Interviewer: What is the target?

Designer: A class I/II-fold aminotransferase, a pyridoxal phosphate-dependent enzyme from a Trueperaceae bacterium. The site combines helices and loops, with hydrophobic side chains beside acidic ones. Structures and binding effects here are model predictions, so experiments might disagree.

Interviewer: The target sequence is: MALAVPLAARVGLLQNVSGNGGAGAEIAVPASARDASIAALDRGETHYTDRPGILPLRQSVADALRARHDVEIDAGKGVVITCGVIEARFVAIQQLVPAGSGTVVALSHPERIAAACVVRDVRLVGPDADVQGPAIVYLTSDTPAETRDPWLARAAEEGWAIVFEAAEESGFHPASAGLADATVTVGGIGFDQGLEAWRVGFLAAPAATAGPLRDFKQSLTLCTTNLSQWGALALMEERA

The starting nanobody, numbered sequentially like the target, is: EVQLVESGGGLVQAGGSLRLSCVASGITRKLYVMAWYRQPPGNERDWVATIAFYVPRYADSVKGRFTVSRDNAKNTLYLQMNSLEPEDTATYYCWDDVRKIWGQGTLVTVSS

Backbone model:
Amino acid sequence: MALAVPLAARVGLLQNVSGNGGAGAEIAVPASARDASIAALDRGETHYTDRPGILPLRQSVADALRARHDVEIDAGKGVVITCGVIEARFVAIQQLVPAGSGTVVALSHPERIAAACVVRDVRLVGPDADVQGPAIVYLTSDTPAETRDPWLARAAEEGWAIVFEAAEESGFHPASAGLADATVTVGGIGFDQGLEAWRVGFLAAPAATAGPLRDFKQSLTLCTTNLSQWGALALMEERA
Amino acid sequence: EVQLVESGGGLVQAGGSLRLSCVASGITRKLYVMAWYRQPPGNERDWVATIAFYVPRYADSVKGRFTVSRDNAKNTLYLQMNSLEPEDTATYYCWDDVRKIWGQGTLVTVSS
Repeated sequence: MALAVPLAARVGLLQNVSGNGGAGAEIAVPASARDASIAALDRGETHYTDRPGILPLRQSVADALRARHDVEIDAGKGVVITCGVIEARFVAIQQLVPAGSGTVVALSHPERIAAACVVRDVRLVGPDADVQGPAIVYLTSDTPAETRDPWLARAAEEGWAIVFEAAEESGFHPASAGLADATVTVGGIGFDQGLEAWRVGFLAAPAATAGPLRDFKQSLTLCTTNLSQWGALALMEERA
Repeated sequence: EVQLVESGGGLVQAGGSLRLSCVASGITRKLYVMAWYRQPPGNERDWVATIAFYVPRYADSVKGRFTVSRDNAKNTLYLQMNSLEPEDTATYYCWDDVRKIWGQGTLVTVSS
């Protein structure tokens, strides 16, 4: 009976929806984030933020990318605060690869972008596939160099975009291969630090690349939750 | 050293079509974000279309009539202009957003 295997399960769309969400948070919300959100509430931060997010948080993201990876991003035009990294992945896939004809090459963790690829109507393939035509490369900070390096070289040759999911502790970024101008960086803020349920993430790119991504995100979800952004800012400032 | 050269402009009657080209030379890396702008006589330069990697965007005034495309193997950007109107009369410029370089422009004149 086909009802036992719904389409979403066959394409892996819902495999990770039941992660740790039902178990509750095991890491307490840091006092700095909690106190900053309470202070923001007390001063009336209950309205829409700037559509791409509060500027201090966008600046902190740009500063972190510069400090960690020597990547120069215009905070005002190149950073968008998102509803967790899931939204950043989704927005990038919808805006960087042509629907119908495009391919996404996932070098690691294809499950993280499988739903976005289904919605975009694009092929999702691994690093062993033979790829022809328009594509983008998705990789994470834990992608092994022996898998990563040939595909970054291929992306440079073809003029493909790169979607790089950064971990806070990663030493690698595609900019070290001369590919900063082709790269959209996505990430979470405060993941595994007590803020994962607050749903704060980012995308960052050169201004001309970021513009369409920002416009699409704003049409999809407007701005990211105000109080969560102030909590995320406090956490980023504490760690700077 | 990087240069953008537009071509394909000319005189065309209203309702007609033209295809503009923008060839980049002297580049060592691919063209990631490219755009077309136009400057009507006596006016400011207006945005027409952008292509970021493989995804195009258009000004409302040209949607459905103009198509931007690229050929990465030839380092060439195209603008297909259909259903031309006298208001489309302008000098059309190619823009490389990564390198912040303008082309020299190509004149399009649309007569009634």

How do they meet?

Designer: The binder's CDR2 lies against target residues including L96, P98 and W160. CDR1 reaches the region around target G159 and A182, while CDR3 touches target D181 and A208.

Interviewer: What does R57L in CDR2 do?

Designer: It ranks worse. Leucine still rests against target P212, but cannot make arginine's hydrogen bond to target Q95, which probably explains the drop.

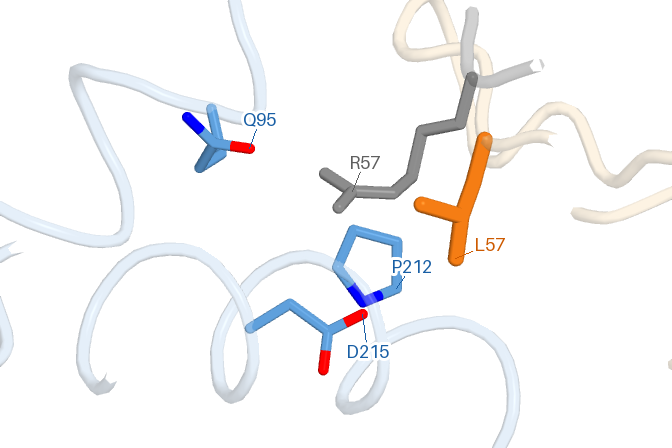
R57L near target Q95 and P212, with the old side chain gray, the new one orange and target residues blue. In every panel, a dashed line is a polar contact in that particular model; some don't hold up in repeat predictions, and the text doesn't count them.

Interviewer: And V55S, in the same loop?

Designer: The predicted effect is neutral. Serine trades valine's packing on target L96 and V97 for contact with P212 and a hydrogen bond to Q95, while binder R57 loses its own bond to Q95. Gains and losses may cancel, and valine stays.

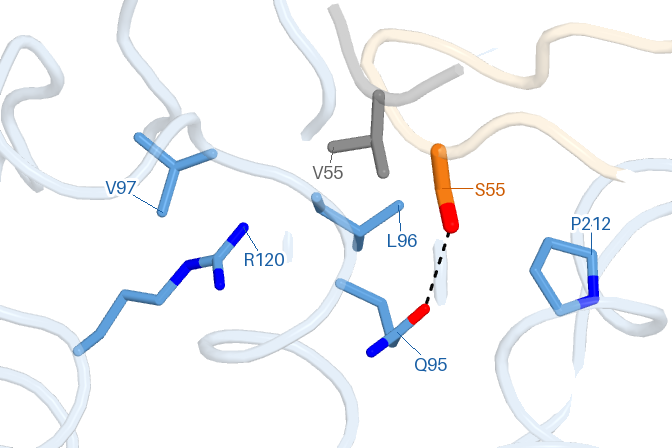
V55S among target Q95, L96, V97 and P212.

Interviewer: What about V98T in CDR3?

Designer: It comes out ahead in the prediction and becomes the working design. Both side chains touch target D181. A hydroxyl may suit that acidic neighbor better than a methyl, though no hydrogen bond appears between them.

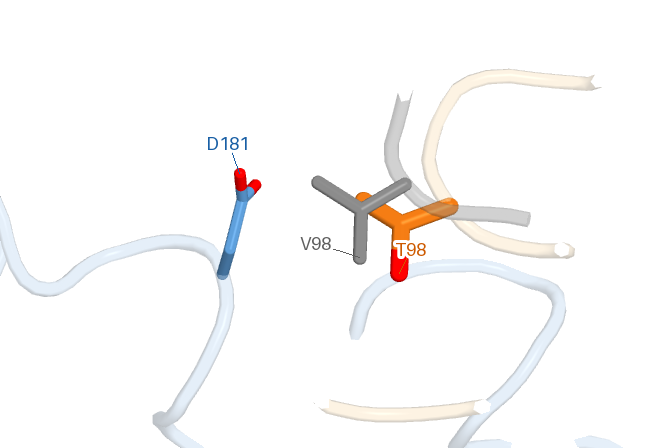
V98T beside target D181.

Interviewer: How does F53W in CDR2 fare?

Designer: It ranks far worse, with no reliable binding arrangement. Phenylalanine nestles among target L96, W160, A161 and A182, where the larger indole may not fit.

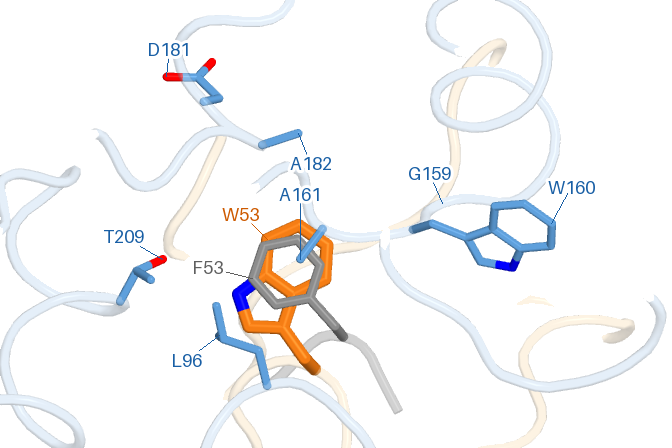
F53W with target L96, W160, A161 and A182.

Interviewer: What about K30I+Y32M+Y54F, across CDR1 and CDR2?

Designer: The combination is computed to be unfavorable. Isoleucine still touches target G159, but methionine gives up that contact. Phenylalanine loses tyrosine's packing on target W160 and its hydrogen bond to the E158 backbone. Binder R57 also lets go of target Q95, and no single mutation can be blamed.

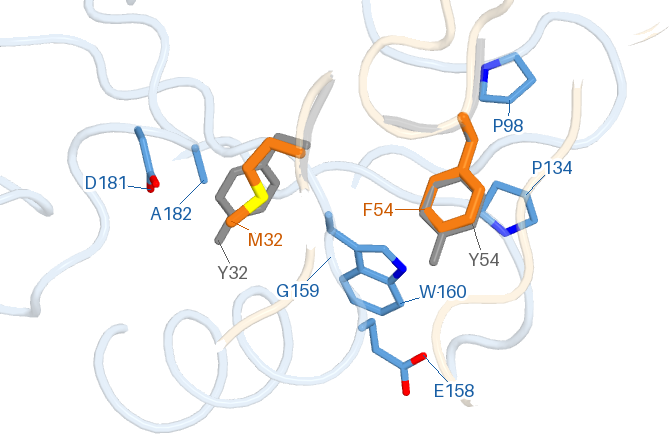
Y54F and Y32M near target E158, G159, W160 and D181.

Interviewer: Suppose the mutation is R57Q?

Designer: That comes out behind in the prediction. Arginine hydrogen-bonds to both the side chain and backbone of target Q95, whereas glutamine only touches target P212. Polarity alone seems insufficient, so reach or positive charge may matter.

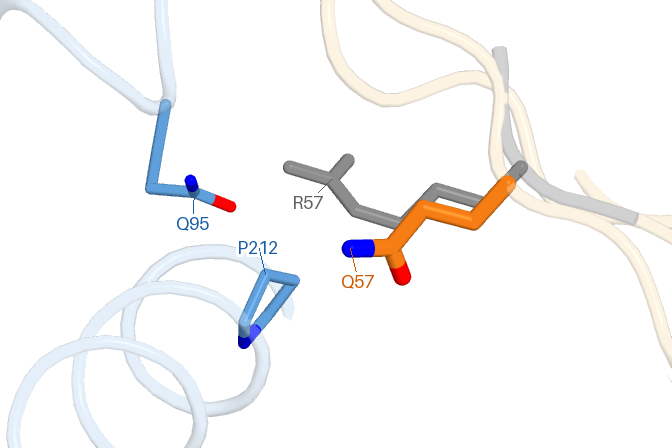
R57Q beside target Q95 and P212.

Interviewer: And Y54K?

Designer: It is predicted to impair binding severely, and no dependable pose emerges. Tyrosine lies against target P98, P134 and W160 while bonding to the E158 backbone. A flexible, charged lysine presumably cannot replace that broad ring.

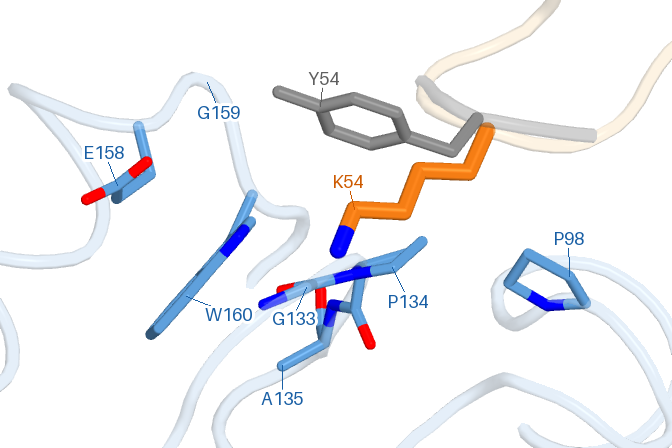
Y54K laid onto the earlier design's pose, near target P98, P134, E158 and W160.

Interviewer: How does Y32L+R57K+D97T, spanning the three CDRs, compare?

Designer: It ranks better, and the working design takes on all three. Leucine keeps tyrosine's contacts with target G159, D181 and A182. Lysine retains a hydrogen bond to target Q95, though not the backbone bond or the P212 contact. Threonine touches target A208 as aspartate did. Removing a negative charge near an acidic surface could help, but the credit belongs to the set.

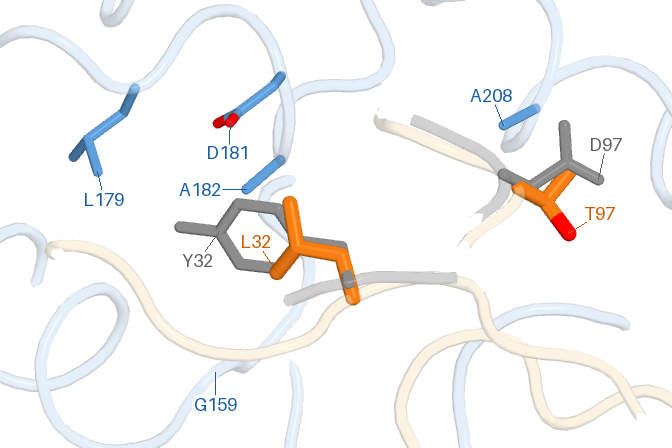
Y32L and D97T with target G159, D181, A182 and A208.

Interviewer: From there, what does L32M do?

Designer: The predicted effect is negative. Methionine keeps target G159 and A182 but loses D181, and binder F53 slips off target T209. Leucine's branched shape may fill the space better.

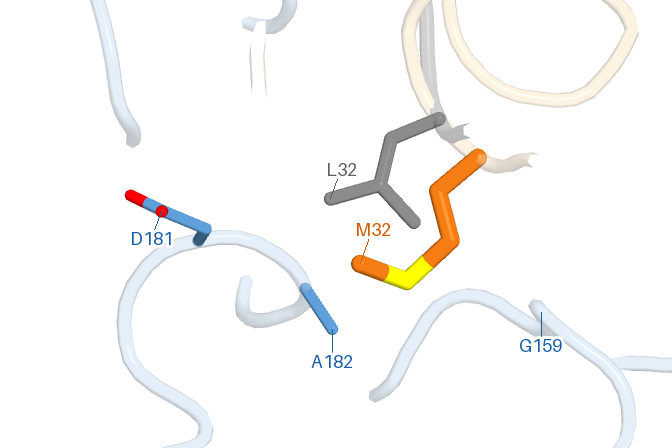
L32M near target G159, D181 and A182.

Interviewer: What about V55T?

Designer: It ranks far worse, leaving the binder's placement uncertain. Valine packs against target L96, V97 and P98, where a hydroxyl could be unwelcome. Yet serine was tolerated in the starting design, so the contacts don't explain a drop this large.

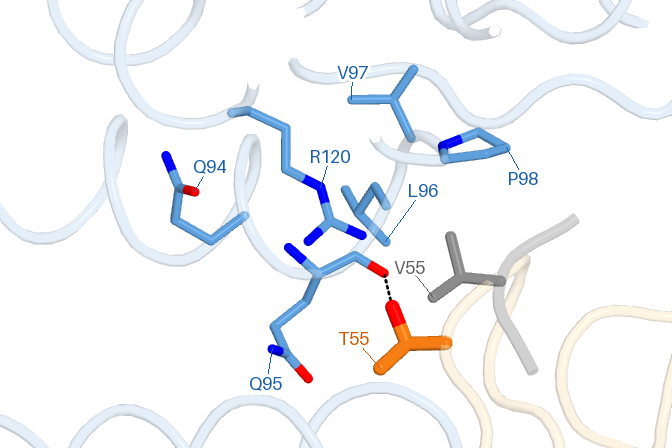
V55T beside target L96, V97 and P98.

Interviewer: And L32N+V55K+T97E?

Designer: That candidate falls far behind in the prediction, without a credible pose. Polar or charged groups replace the side chains that touched target A182, L96 and A208, respectively. Any of them could be responsible.

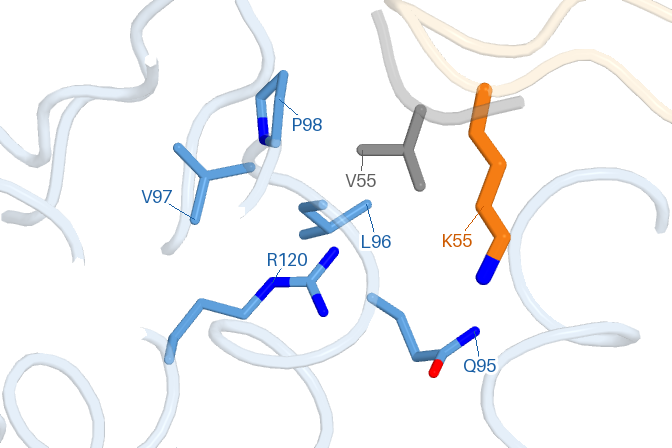
V55K near target Q95, L96, V97 and P98.

Interviewer: What happens with L32V+K57E+T98S?

Designer: It is computed to be strongly unfavorable. Valine loses target A182. Glutamate drops the bond to target Q95 and sits near target D215, where like charges should repel. Binder V33, Y54 and V55 lose contacts too. Serine gains a hydrogen bond to target D181, which threonine only grazed, but the set still falls short.

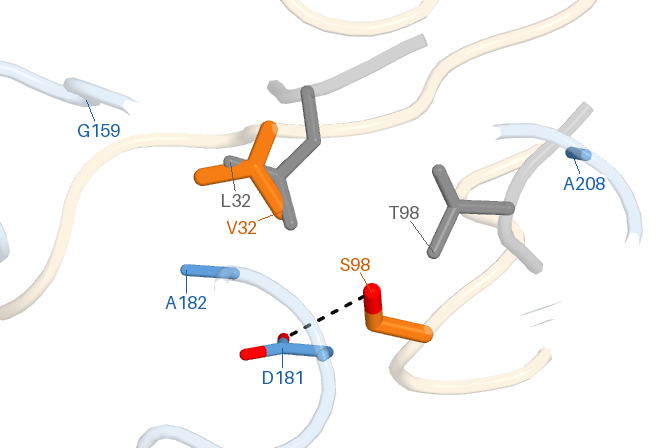
L32V and T98S with target G159, D181, A182 and A208.

Interviewer: How about K30Y+F53L+Y54N?

Designer: The predicted effect is strongly negative, and the complex cannot be placed reliably. Lysine touched target E157 and G159, while both CDR2 rings packed against target W160. Losing those rings is a plausible cause, though the mutations aren't separated here.

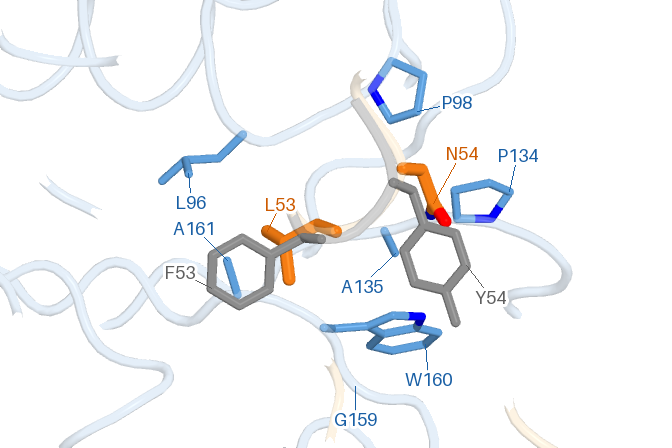
F53L and Y54N laid onto the earlier design's pose, near target L96, P98 and W160.

Interviewer: What does L32T give?

Designer: It ranks worse. Leucine spans target G159, D181 and A182, while threonine merely brushes D181. It is probably too short.

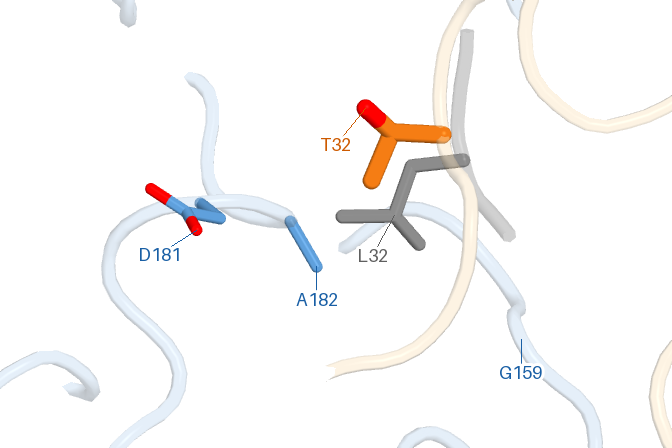
L32T near target G159, D181 and A182.

Interviewer: And T97S in CDR3?

Designer: It comes out about level in the prediction. Serine has only a faint contact with target A208, suggesting that threonine's methyl adds little. The working design keeps threonine.

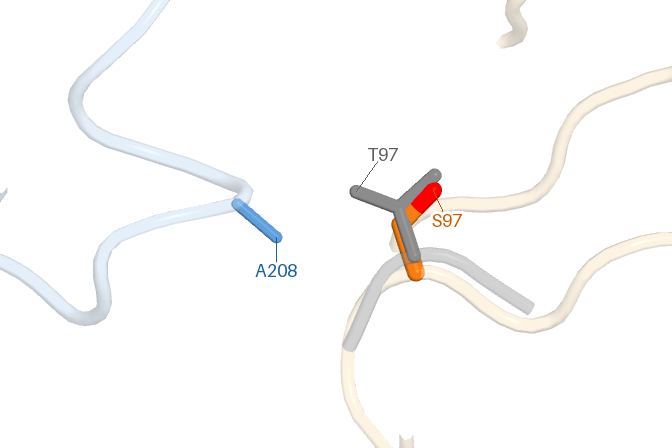
T97S beside target A208.

Interviewer: What about F53L by itself?

Designer: It is predicted to impair binding sharply, with no trustworthy pose. Phenylalanine contacts target L96, W160, A161, A182 and T209. Since smaller leucine and larger tryptophan both fare badly, the spot seems to demand a particular shape as well as hydrophobicity.

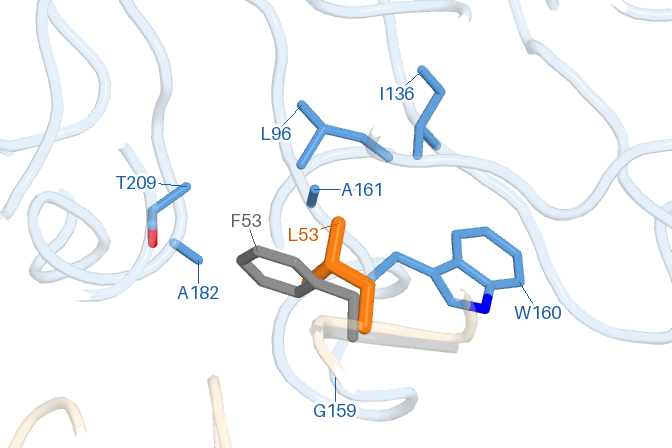
F53L laid onto the earlier design's pose, among target L96, W160, A161, A182 and T209.

Interviewer: And V33P in CDR1?

Designer: It ranks far worse. Proline still touches target A208, but the binder shifts. Despite some new contacts, binder F53 leaves target L96 and binder Y54 loses its bond to the target's E158 backbone. Proline's constrained backbone may distort the loop.

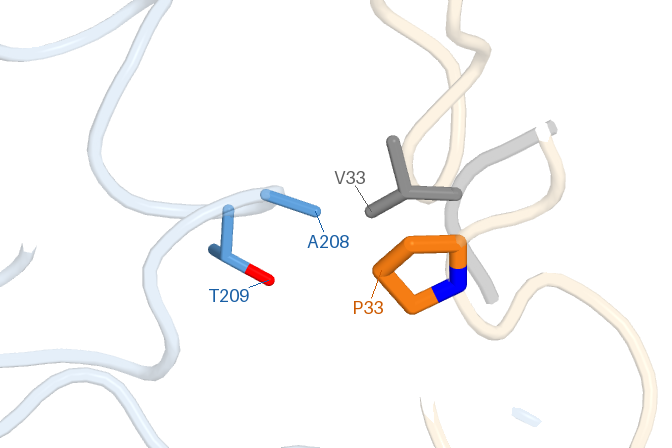
V33P near target A208 and T209.

Interviewer: Which design is best overall?

Designer: The one carrying Y32L+R57K+D97T+V98T. It ranks better than the start, and its predicted interface is moderately confident.

Its sequence is: EVQLVESGGGLVQAGGSLRLSCVASGITRKLLVMAWYRQPPGNERDWVATIAFYVPKYADSVKGRFTVSRDNAKNTLYLQMNSLEPEDTATYYCWDTTRKIWGQGTLVTVSS

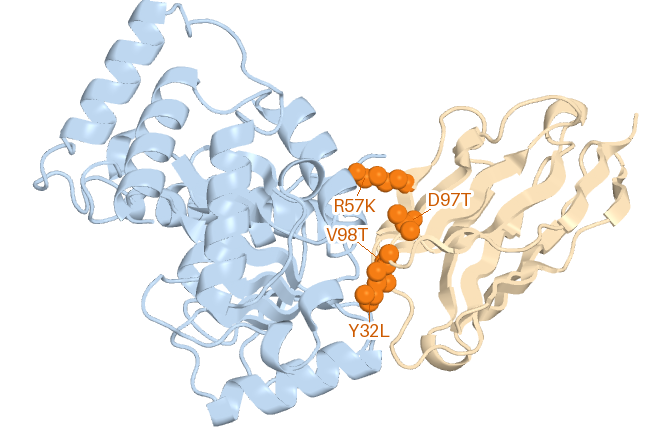
The final complex, with the target pale blue, the binder pale orange and side chains that differ from the start as orange spheres.

Interviewer: So what does this target want from a binder?

Designer: The predictions favor a hydrophobic CDR2 core: F53 against target L96 and W160, Y54 against target P98 and P134 with a hydrogen bond to the E158 backbone, and V55 alongside. Binder position 57 seems to need a long, positive donor that reaches target Q95. In CDR1, they favor L32 across target G159, D181 and A182, with V33 against target A208. In CDR3, small neutral residues suit binder positions 97 and 98.

They disfavor leucine or tryptophan at binder position 53, lysine at 54, threonine at 55, methionine or threonine at 32, and proline at 33. Negative charge at binder position 57, near target D215, also looks risky, though it appears only alongside other mutations.